# Nanobody substitutions against the ApaG domain of F-box only protein 3

The target was the ApaG domain of human F-box only protein 3.

Target sequence: VATTGDITVSVSTSFLPELSSVHPPHYFFTYRIRIEMSKDALPEKACQLDSRYWRITNAKGDVEEVQGPGVVGEFPIISPGRVYEYTSCTTFSTTSGYMEGYYTFHFLYFKDKIFNVAIPRFHMACPTFRV

Starting nanobody (VHH), numbered sequentially rather than by an antibody scheme: EVQLVESGGGLVQPGGSLRLSCAASGFTYVFAFGIHWVRRAPGKGEELVARLHPLSGKTYYADSVKGRFTISADISKNTAYLQMNSLRVEDTAVYYCARLSGPGADGANIDELAHWGQGTLVTVSS

In silico complex, binder last:
């Protein structure tokens, strides 16, 4: 969980063994992002997501960076009391890794004013599964 | 190593229907990362026609095709489909299926697609 100004970003993750492989090594994870603004925020704080940036690191220390417009083809508007959620996925060639980054927003009523909202680093690992 | 092969194109009269298929190989569940149908008409750039992101349940259709085209996928068969109904002359194009490369499948922009098929020609003419 990370809060930037009036915006809070929360992340939850899952490992999907049914979509994963050991040979070749491909470990499949989903992540669910929740972006919300406090209902107590001032109405002029309403903003729109323009782009995303990810820094993605596997257990060997290999880093990939991703930058692009929107999220899952959308440019959500976040206003007081609003929640936007989406689920996406990634794979690692290692049994663990992490992601971190930021979203870039602009204020709806002050479109020349842009700002970044942190995405907290979140870790994904293949759990022990066999009881 | 991911390969996509489109099929089902051809010549059809205005008002007709076609179903395009996109068969994937390489990994199981290739389309879990989402599937995009993109077309290129003569003298025009690439247009995203439809997108399906199965994990989020989100779909997109270009305004020019909404209500006429339907995207679907059978993830277990590693196959995606584009059902095209009420075809018009302006739908004439080479149609491609494509998907995002990993890692991080949050994108949907054409510039973010990494795995493309060879394309299948659809000609709508009387």
């Amino acid at each position: 969980v990370a809060t930037t100004g009036d915006i809070t970003v929360s992340v939850s993750t899952s490992f999907l063994p049914e979509l994963s492989s050991v040979h070749p090594p491909h470990y499949f994870f989903t992540y669910r992002i929740r972006i919300e603004m406090s209902k107590d925020a001032l109405p002029e704080k309403a903003c729109q997501l323009d782009s995303r940036y990810w820094r993605i690191t596997n257990a060997k220390g290999d880093v990939e960076e991703v930058q692009g417009p929107g999220v899952v083809g959308e440019f959500p508007i976040i206003s007081p009391g609003r929640v936007y959620e989406y689920t996406s996925c990634t794979t690692f060639s290692t049994t663990s890794g992490y992601m971190e980054g930021y979203y870039t927003f602009h204020f709806l009523y002050f479109k020349d004013k842009i700002f970044n909202v942190a995405i907290p680093r979140f870790h994904m690992a293949c759990p022990t599964f066999r009881v | 190593e991911v390969q996509l092969v489109e099929s089902g194109g051809g010549l059809v009269q205005p008002g007709g229907s076609l179903r395009l298929s996109c068969a994937a190989s390489g990994f199981t569940y290739v389309f879990a990362f989402g599937i995009h149908w993109v077309r290129r008409a003569p003298g025009k750039g690439e247009e995203l026609v439809a997108r399906l992101h199965p994990l989020s349940g989100k779909t997109y259709y270009a305004d020019s095709v909404k209500g006429r085209f339907t995207i679907s996928a059978d993830i277990s068969k590693n196959t995606a489909y584009l059902q095209m109904n009420s075809l018009r002359v302006e739908d004439t194009a080479v149609y491609y299926c494509a998907r995002l490369s990993g890692p991080g499948a949050d994108g949907a922009n054409i510039d973010e697609l990494a795995h493309w098929g060879q394309g299948t020609l659809v000609t709508v003419s009387s």

All structures and binding outcomes described here were computed predictions, and none was measured experimentally.

## Round 1: Gly104→Asp

Gly104, in the binder's CDR3, made a backbone hydrogen bond to target Thr90. Replacing it with aspartate was predicted to be damaging, and the starting design remained the parent sequence.

The binder adopted a different pose, with Asp104 hydrogen bonded to target Tyr31, Trp54, Tyr86 and Ser88 and to the backbone of Val72. Binder Asp106 had occupied this site in the parent sequence, so the added carboxylate may have competed for it and pulled the loop out of register.

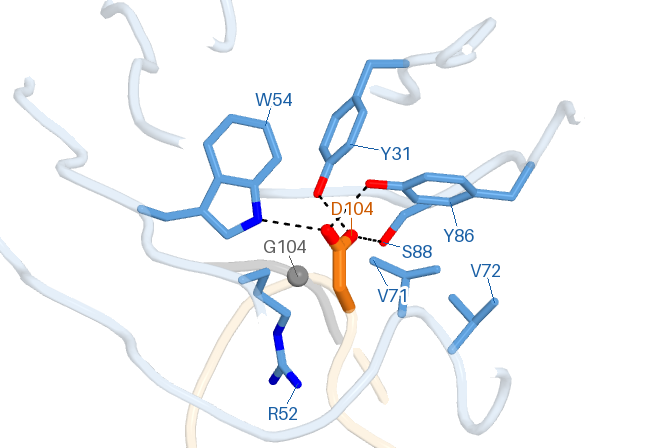
Gly104→Asp, with the old binder laid onto the new pose, showing the old residue in gray, the new side chain in orange and target residues including Tyr31, Trp54 and Tyr86 in blue. Each close-up shows one of several predicted models, with close polar atoms joined by dashes; the text goes by what most predictions agree on, which may be fewer bonds.

## Round 2: Pro103→Ile + Gly104→Tyr + Asn109→Gly

In CDR3, Pro103 rested against target Ile56 and Glu64, Gly104 bonded to target Thr90, and Asn109 lay against target Pro69. The combination was predicted to be damaging and was dropped.

No reliable pose emerged, so contacts could not explain the result or assign it to one substitution.

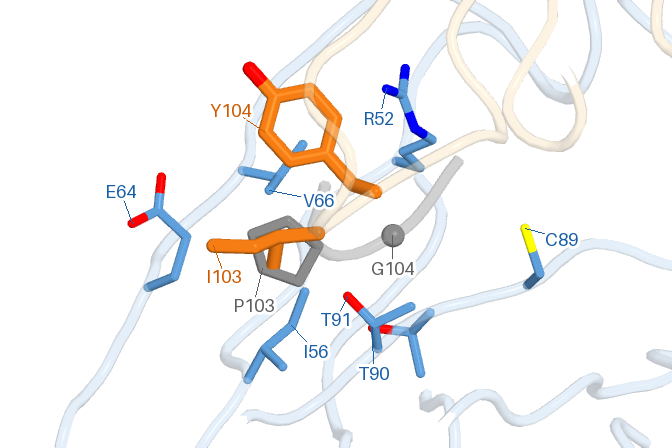
Pro103→Ile + Gly104→Tyr, shown with target Arg52, Ile56, Glu64 and Thr90.

## Round 3: Val30→Ser + Gly102→Pro + Pro103→Arg

Binder Val30, in CDR1, had no consistent contact with the target. In CDR3, Gly102 only grazed target Glu64, while Pro103 sat against target Ile56 and Glu64. These substitutions were predicted to be advantageous together, and all three entered the parent sequence.

Arg103 kept the proline's packing partners and added a salt bridge to target Glu64 and a hydrogen bond to target Thr91. The backbone of Pro102 also bonded to Thr91, whereas Ser30 still had no steady partner. Placing a positive charge beside the glutamate was a plausible source of the gain, although the arginine was not tested alone.

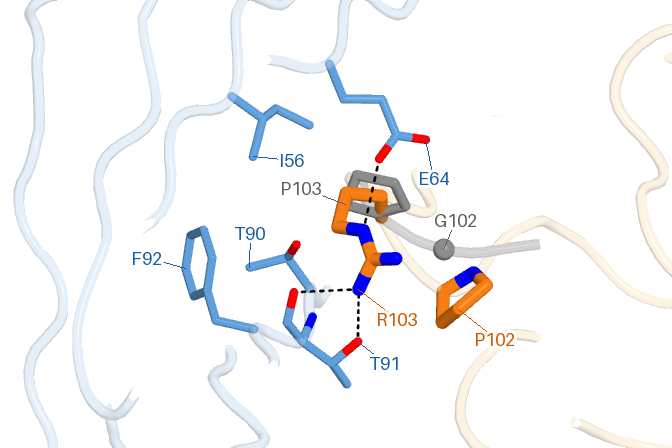
Gly102→Pro + Pro103→Arg, shown with target Ile56, Glu64 and Thr91.

## Round 4: Ser56→Ala + Gly104→Asn

Ser56, in the binder's CDR2, lightly brushed target Thr87, and Gly104 bonded through its backbone to target Thr90. The pair was predicted to be advantageous and was carried forward.

Ala56 packed against target Val72, while Asn104 hydrogen bonded to target Arg52 and lay against Val66. Nearby, binder Ala105 gained packing with target Cys89, and binder Asp106 formed a salt bridge with Arg52. Backbone hydrogen bonds from binder Pro102 to target Thr91 and from Ala105 to target Ser88 were lost. The new side-chain contacts apparently outweighed those losses.

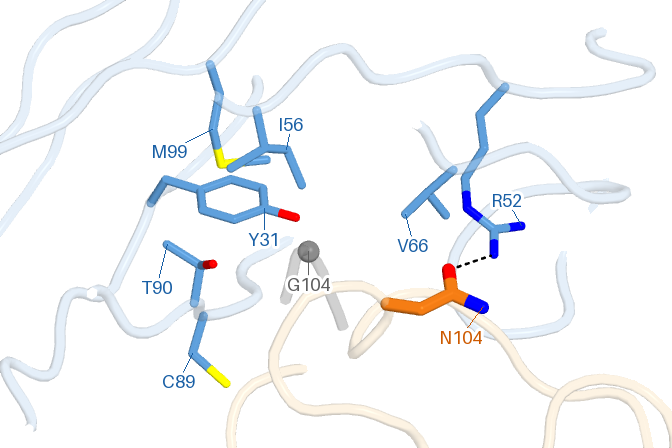
Gly104→Asn, shown with target Arg52, Val66 and Thr90.

## Round 5: Asp106→Met + Glu112→Asp

Both of these CDR3 residues formed salt bridges with target Arg52. Asp106 also hydrogen bonded to target Trp54 and Tyr86 and, through its backbone, to Val72 and Ser88. Changing the two was predicted to be severely damaging, and neither substitution was kept.

The binder could not be placed with confidence. Methionine lacks the charge and hydrogen-bonding oxygens of aspartate, and the shorter acid at position 112 may have fallen short of Arg52. Either could have contributed.

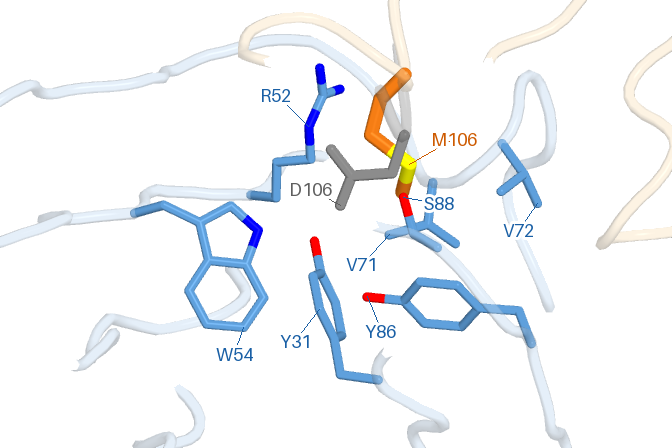
Asp106→Met, shown with target Arg52, Trp54 and Tyr86.

## Round 6: His53→Trp + Arg103→Thr + Asn104→Glu

His53, in CDR2, touched target Val72. Binder Arg103 engaged target Ile56, Glu64 and Thr91, and binder Asn104 engaged target Arg52 and Val66. This set was predicted to be strongly damaging, leaving the parent sequence unchanged.

Trp53 still met Val72, but Thr103 only packed against Glu64, and Glu104 scarcely reached Arg52 or Val66. Binder Asp106 lost its salt bridge to Arg52. Gains elsewhere, including a hydrogen bond from binder Lys58 to target Tyr84, did not compensate. Making the loop more negative near Glu64 may have been part of the cost.

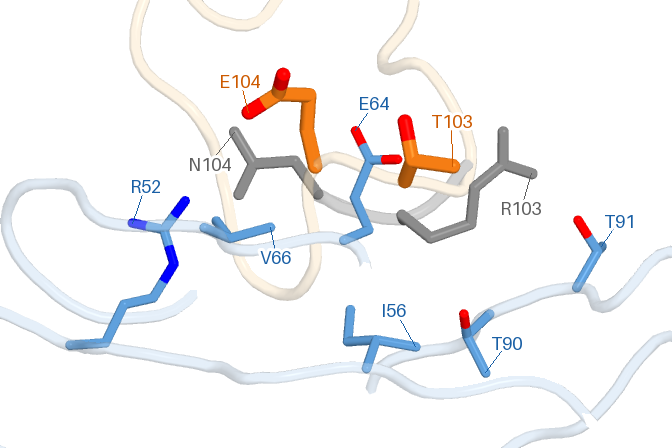
Arg103→Thr + Asn104→Glu, shown with target Arg52, Glu64 and Val66.

## Round 7: Asn104→Gly

Binder Asn104, which hydrogen bonded to target Arg52 and lay against Val66, was returned to glycine. The reversion was predicted to be probably damaging, and asparagine stayed.

Gly104 recovered its backbone bond to target Thr90, but the asparagine's contacts disappeared. Among other shifts, binder Arg103 lost its bond to target Thr91, and binder Ala105 no longer packed against target Cys89. Because binder Ala56 remained in place, the comparison tentatively suggested that Asn104 helped in its own right.

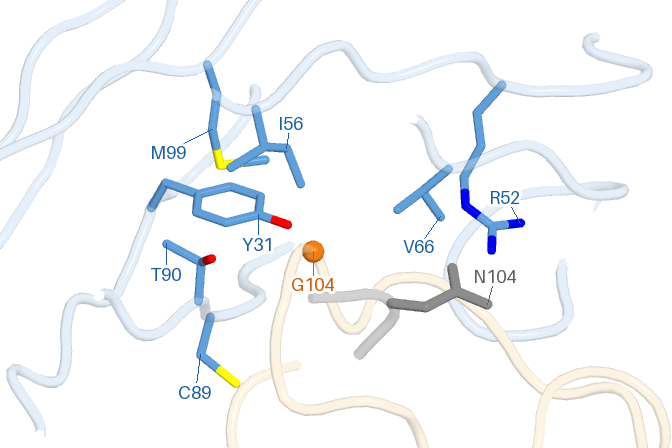
Asn104→Gly, shown with target Arg52, Val66, Cys89 and Thr90.

## Round 8: His53→Tyr + Glu112→Leu

Binder His53 rested on target Val72, and binder Glu112 paired with target Arg52. The two substitutions were predicted to be highly damaging and were discarded.

There was no dependable pose to inspect. Leucine could not have kept the salt bridge, which offered one explanation, but the larger ring at position 53 might also have interfered.

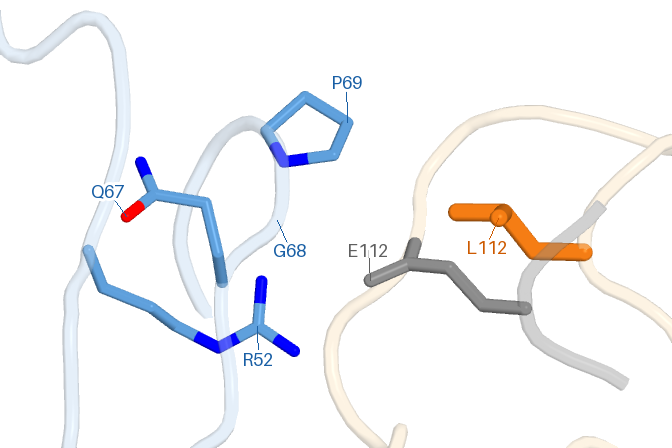
Glu112→Leu, shown with target Arg52, Gln67, Gly68 and Pro69.

## Round 9: Asp106→Trp

Binder Asp106 sat in a polar network involving target Arg52, Trp54 and Tyr86. Tryptophan in its place was predicted to be severely damaging, so the aspartate was retained.

The modelled complex became too uncertain to interpret. As a single substitution, however, it showed that a change at position 106 was enough to disrupt predicted binding. A bulky, neutral indole was presumably a poor match for a site that accommodated a small carboxylate.

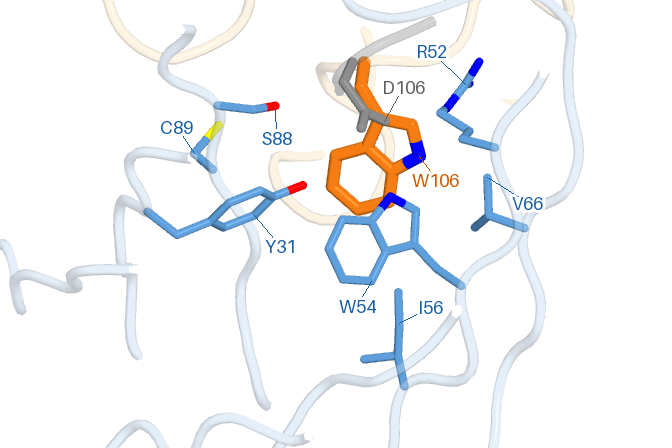
Asp106→Trp, shown with target Tyr31, Arg52, Trp54 and Ser88.

## Round 10: Phe33→Leu + Arg103→Ile + Glu112→Met

Phe33, in CDR1, packed against target Phe28, Cys89 and Thr91. Binder Arg103 and Glu112 formed salt bridges with target Glu64 and Arg52, respectively. Replacing all three was predicted to be strongly damaging, and the parent sequence stood.

No trustworthy arrangement of the chains was obtained. Removing both charged side chains was a likely cost, but it could not be separated from the loss of the aromatic ring.

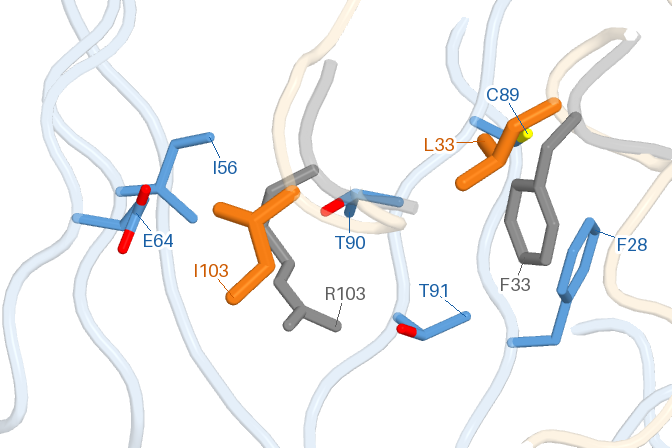
Phe33→Leu + Arg103→Ile, shown with target Phe28, Ile56, Glu64 and Thr91.

## Round 11: Leu55→Ile

Leu55, in CDR2, lay against target Phe28 and Cys89. Its isomer isoleucine was predicted to be advantageous and became part of the parent sequence.

Ile55 retained those partners and also reached target Thr30 and Ser88. Isoleucine branches closer to the backbone than leucine does, which probably fitted this stretch of strand surface more closely while preserving size and hydrophobic character.

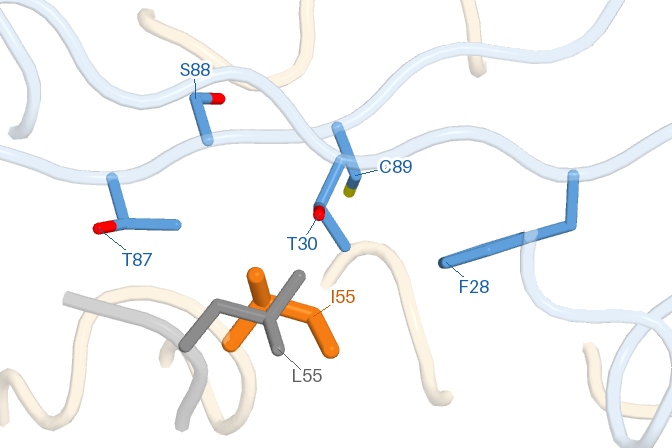
Leu55→Ile, shown with target Phe28, Thr30, Ser88 and Cys89.

## Round 12: Gly107→Leu

Gly107, in CDR3, made only glancing contact with target Arg52 and Val72. Leucine here was predicted to be highly damaging and was not adopted.

Leu107 packed against target Arg52, Gly68 and Pro69, and binder Tyr29 picked up target Glu18. Meanwhile, binder Phe27, Phe33 and Ile55 lost contact with target His26, Thr90 and Thr30, respectively. The added bulk may have tilted the binder, or the loop may have needed glycine's backbone freedom. More local contact did not mean better predicted binding.

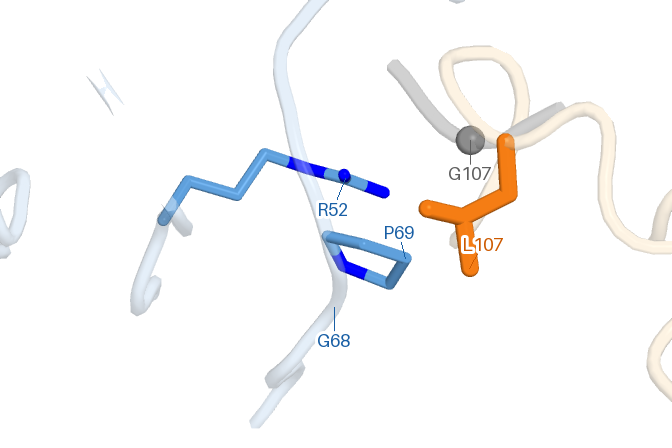
Gly107→Leu, shown with target Arg52, Gly68 and Pro69.

## Round 13: Arg103→Ala + Asn104→Leu

Alongside their packing, binder Arg103 made polar bonds to target Glu64 and Thr91, and binder Asn104 bonded to target Arg52. The nonpolar pair was predicted to be severely damaging and was set aside.

Ala103 still touched Glu64 and Leu104 still touched target Val66, but the polar bonds and the packing against target Ile56 were gone. Binder Asp106 also lost its hydrogen bond to target Tyr86. Packing alone seemed insufficient for this part of CDR3.

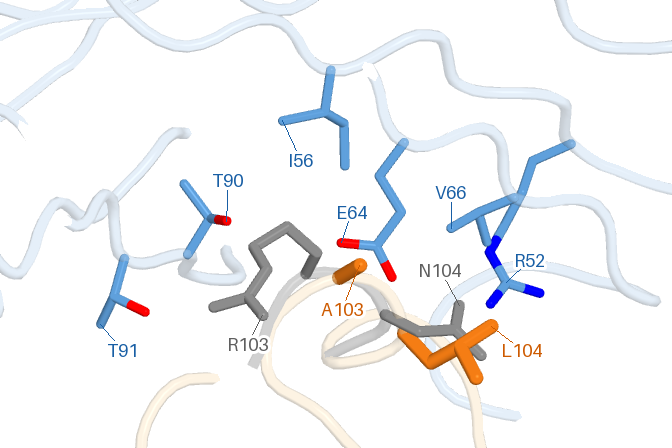
Arg103→Ala + Asn104→Leu, shown with target Arg52, Ile56, Glu64 and Val66.

## Round 14: Ile55→Tyr + Arg103→Leu

Binder Ile55 covered target Phe28, Thr30, Ser88 and Cys89, while binder Arg103 met target Ile56, Glu64 and Thr91. Together the substitutions were predicted to be damaging, and both were dropped.

Tyr55 kept Phe28 and Thr30 but exchanged Ser88 and Cys89 for target Leu16 and Thr87. Leu103 preserved the packing against Ile56 and Glu64 without the salt bridge or hydrogen bond. This again fitted a role for the arginine's charged tip, though the tyrosine may have shared responsibility.

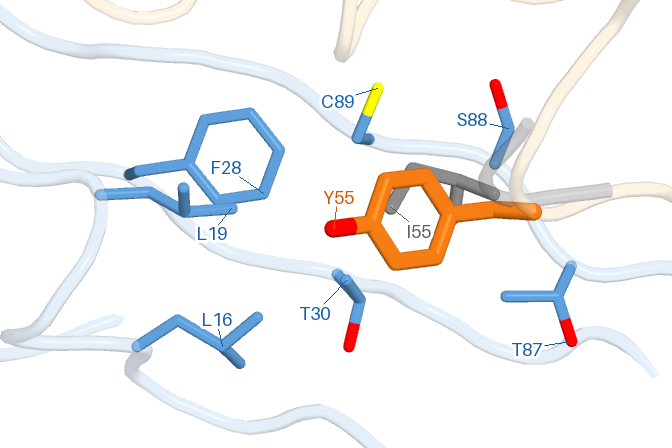
Ile55→Tyr, shown with target Leu16, Phe28, Thr30 and Thr87.

## Round 15: Thr28→Leu + Lys58→Arg

Thr28, in the binder's CDR1, skimmed target Ser21. Lys58, in CDR2, packed against target Val72 and Glu74 and formed a salt bridge with the latter. The pair was predicted to be tolerated, with essentially no change, and the parent sequence was kept.

Leu28 only brushed target Ser21, Pro24 and His26. Arg58 preserved the lysine's contacts and added a hydrogen bond to target Tyr84. A peripheral position and a conserved charge plausibly explained the neutral result.

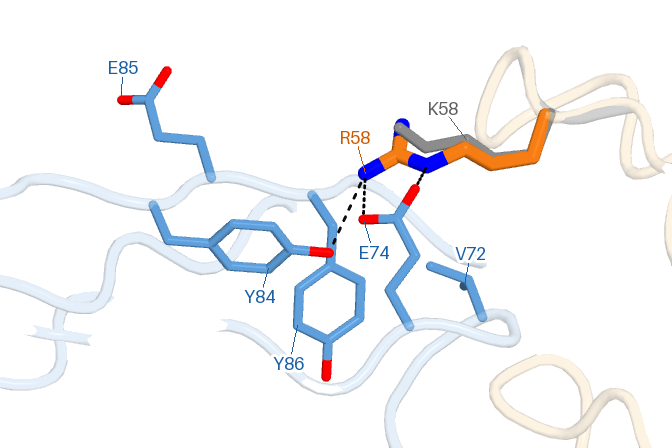
Lys58→Arg, shown with target Val72, Glu74 and Tyr84.

## Val30→Ser + Leu55→Ile + Ser56→Ala + Gly102→Pro + Pro103→Arg + Gly104→Asn

The best design overall combined the substitutions from rounds 3, 4 and 11. It was predicted to bind far better than the starting nanobody, and its interface was modelled with confidence.

Final sequence: EVQLVESGGGLVQPGGSLRLSCAASGFTYSFAFGIHWVRRAPGKGEELVARLHPIAGKTYYADSVKGRFTISADISKNTAYLQMNSLRVEDTAVYYCARLSPRNADGANIDELAHWGQGTLVTVSS

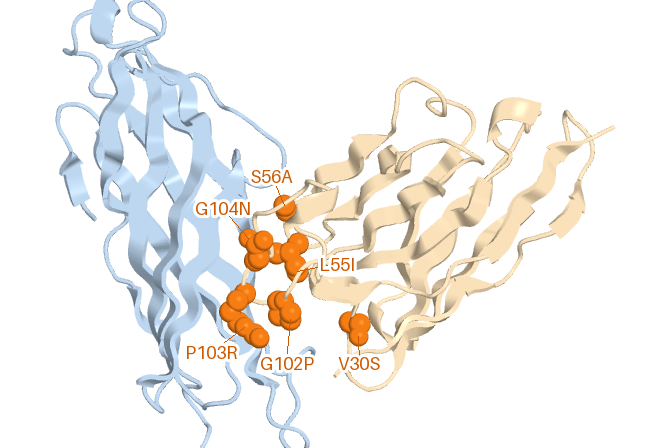
The whole final complex, with the target in pale blue, the binder in pale orange and the side chains that differ from the start as orange spheres.

## What the predictions favored

In CDR3, the predictions favored polar side chains matched to the target's charges. Binder Asp106 bonded to target Trp54 and Tyr86 beside Arg52, and both designs that replaced it fared far worse. Binder Arg103 paired with target Glu64, and binder Glu112 with target Arg52. Every design that gave up either residue fared worse, though always with other substitutions present. At binder position 104, neutral, polar asparagine was probably preferable to glycine.

In CDR1 and CDR2, the favored design covered the patch around target Phe28 and Cys89 with hydrophobic Ala32, Phe33 and Ile55, and isoleucine outperformed leucine in a direct comparison. Binder Phe27 and Tyr29 met target His26 and Leu19 but were never varied. Either lysine or arginine at binder position 58 complemented target Glu74.

The predictions argued against bulky, neutral residues at binder position 106, leucine in place of Gly107, an acid at position 104, and removing the charges at positions 103 and 112. Larger rings in place of binder His53 appeared only in damaging combinations, so their own effect remained unresolved.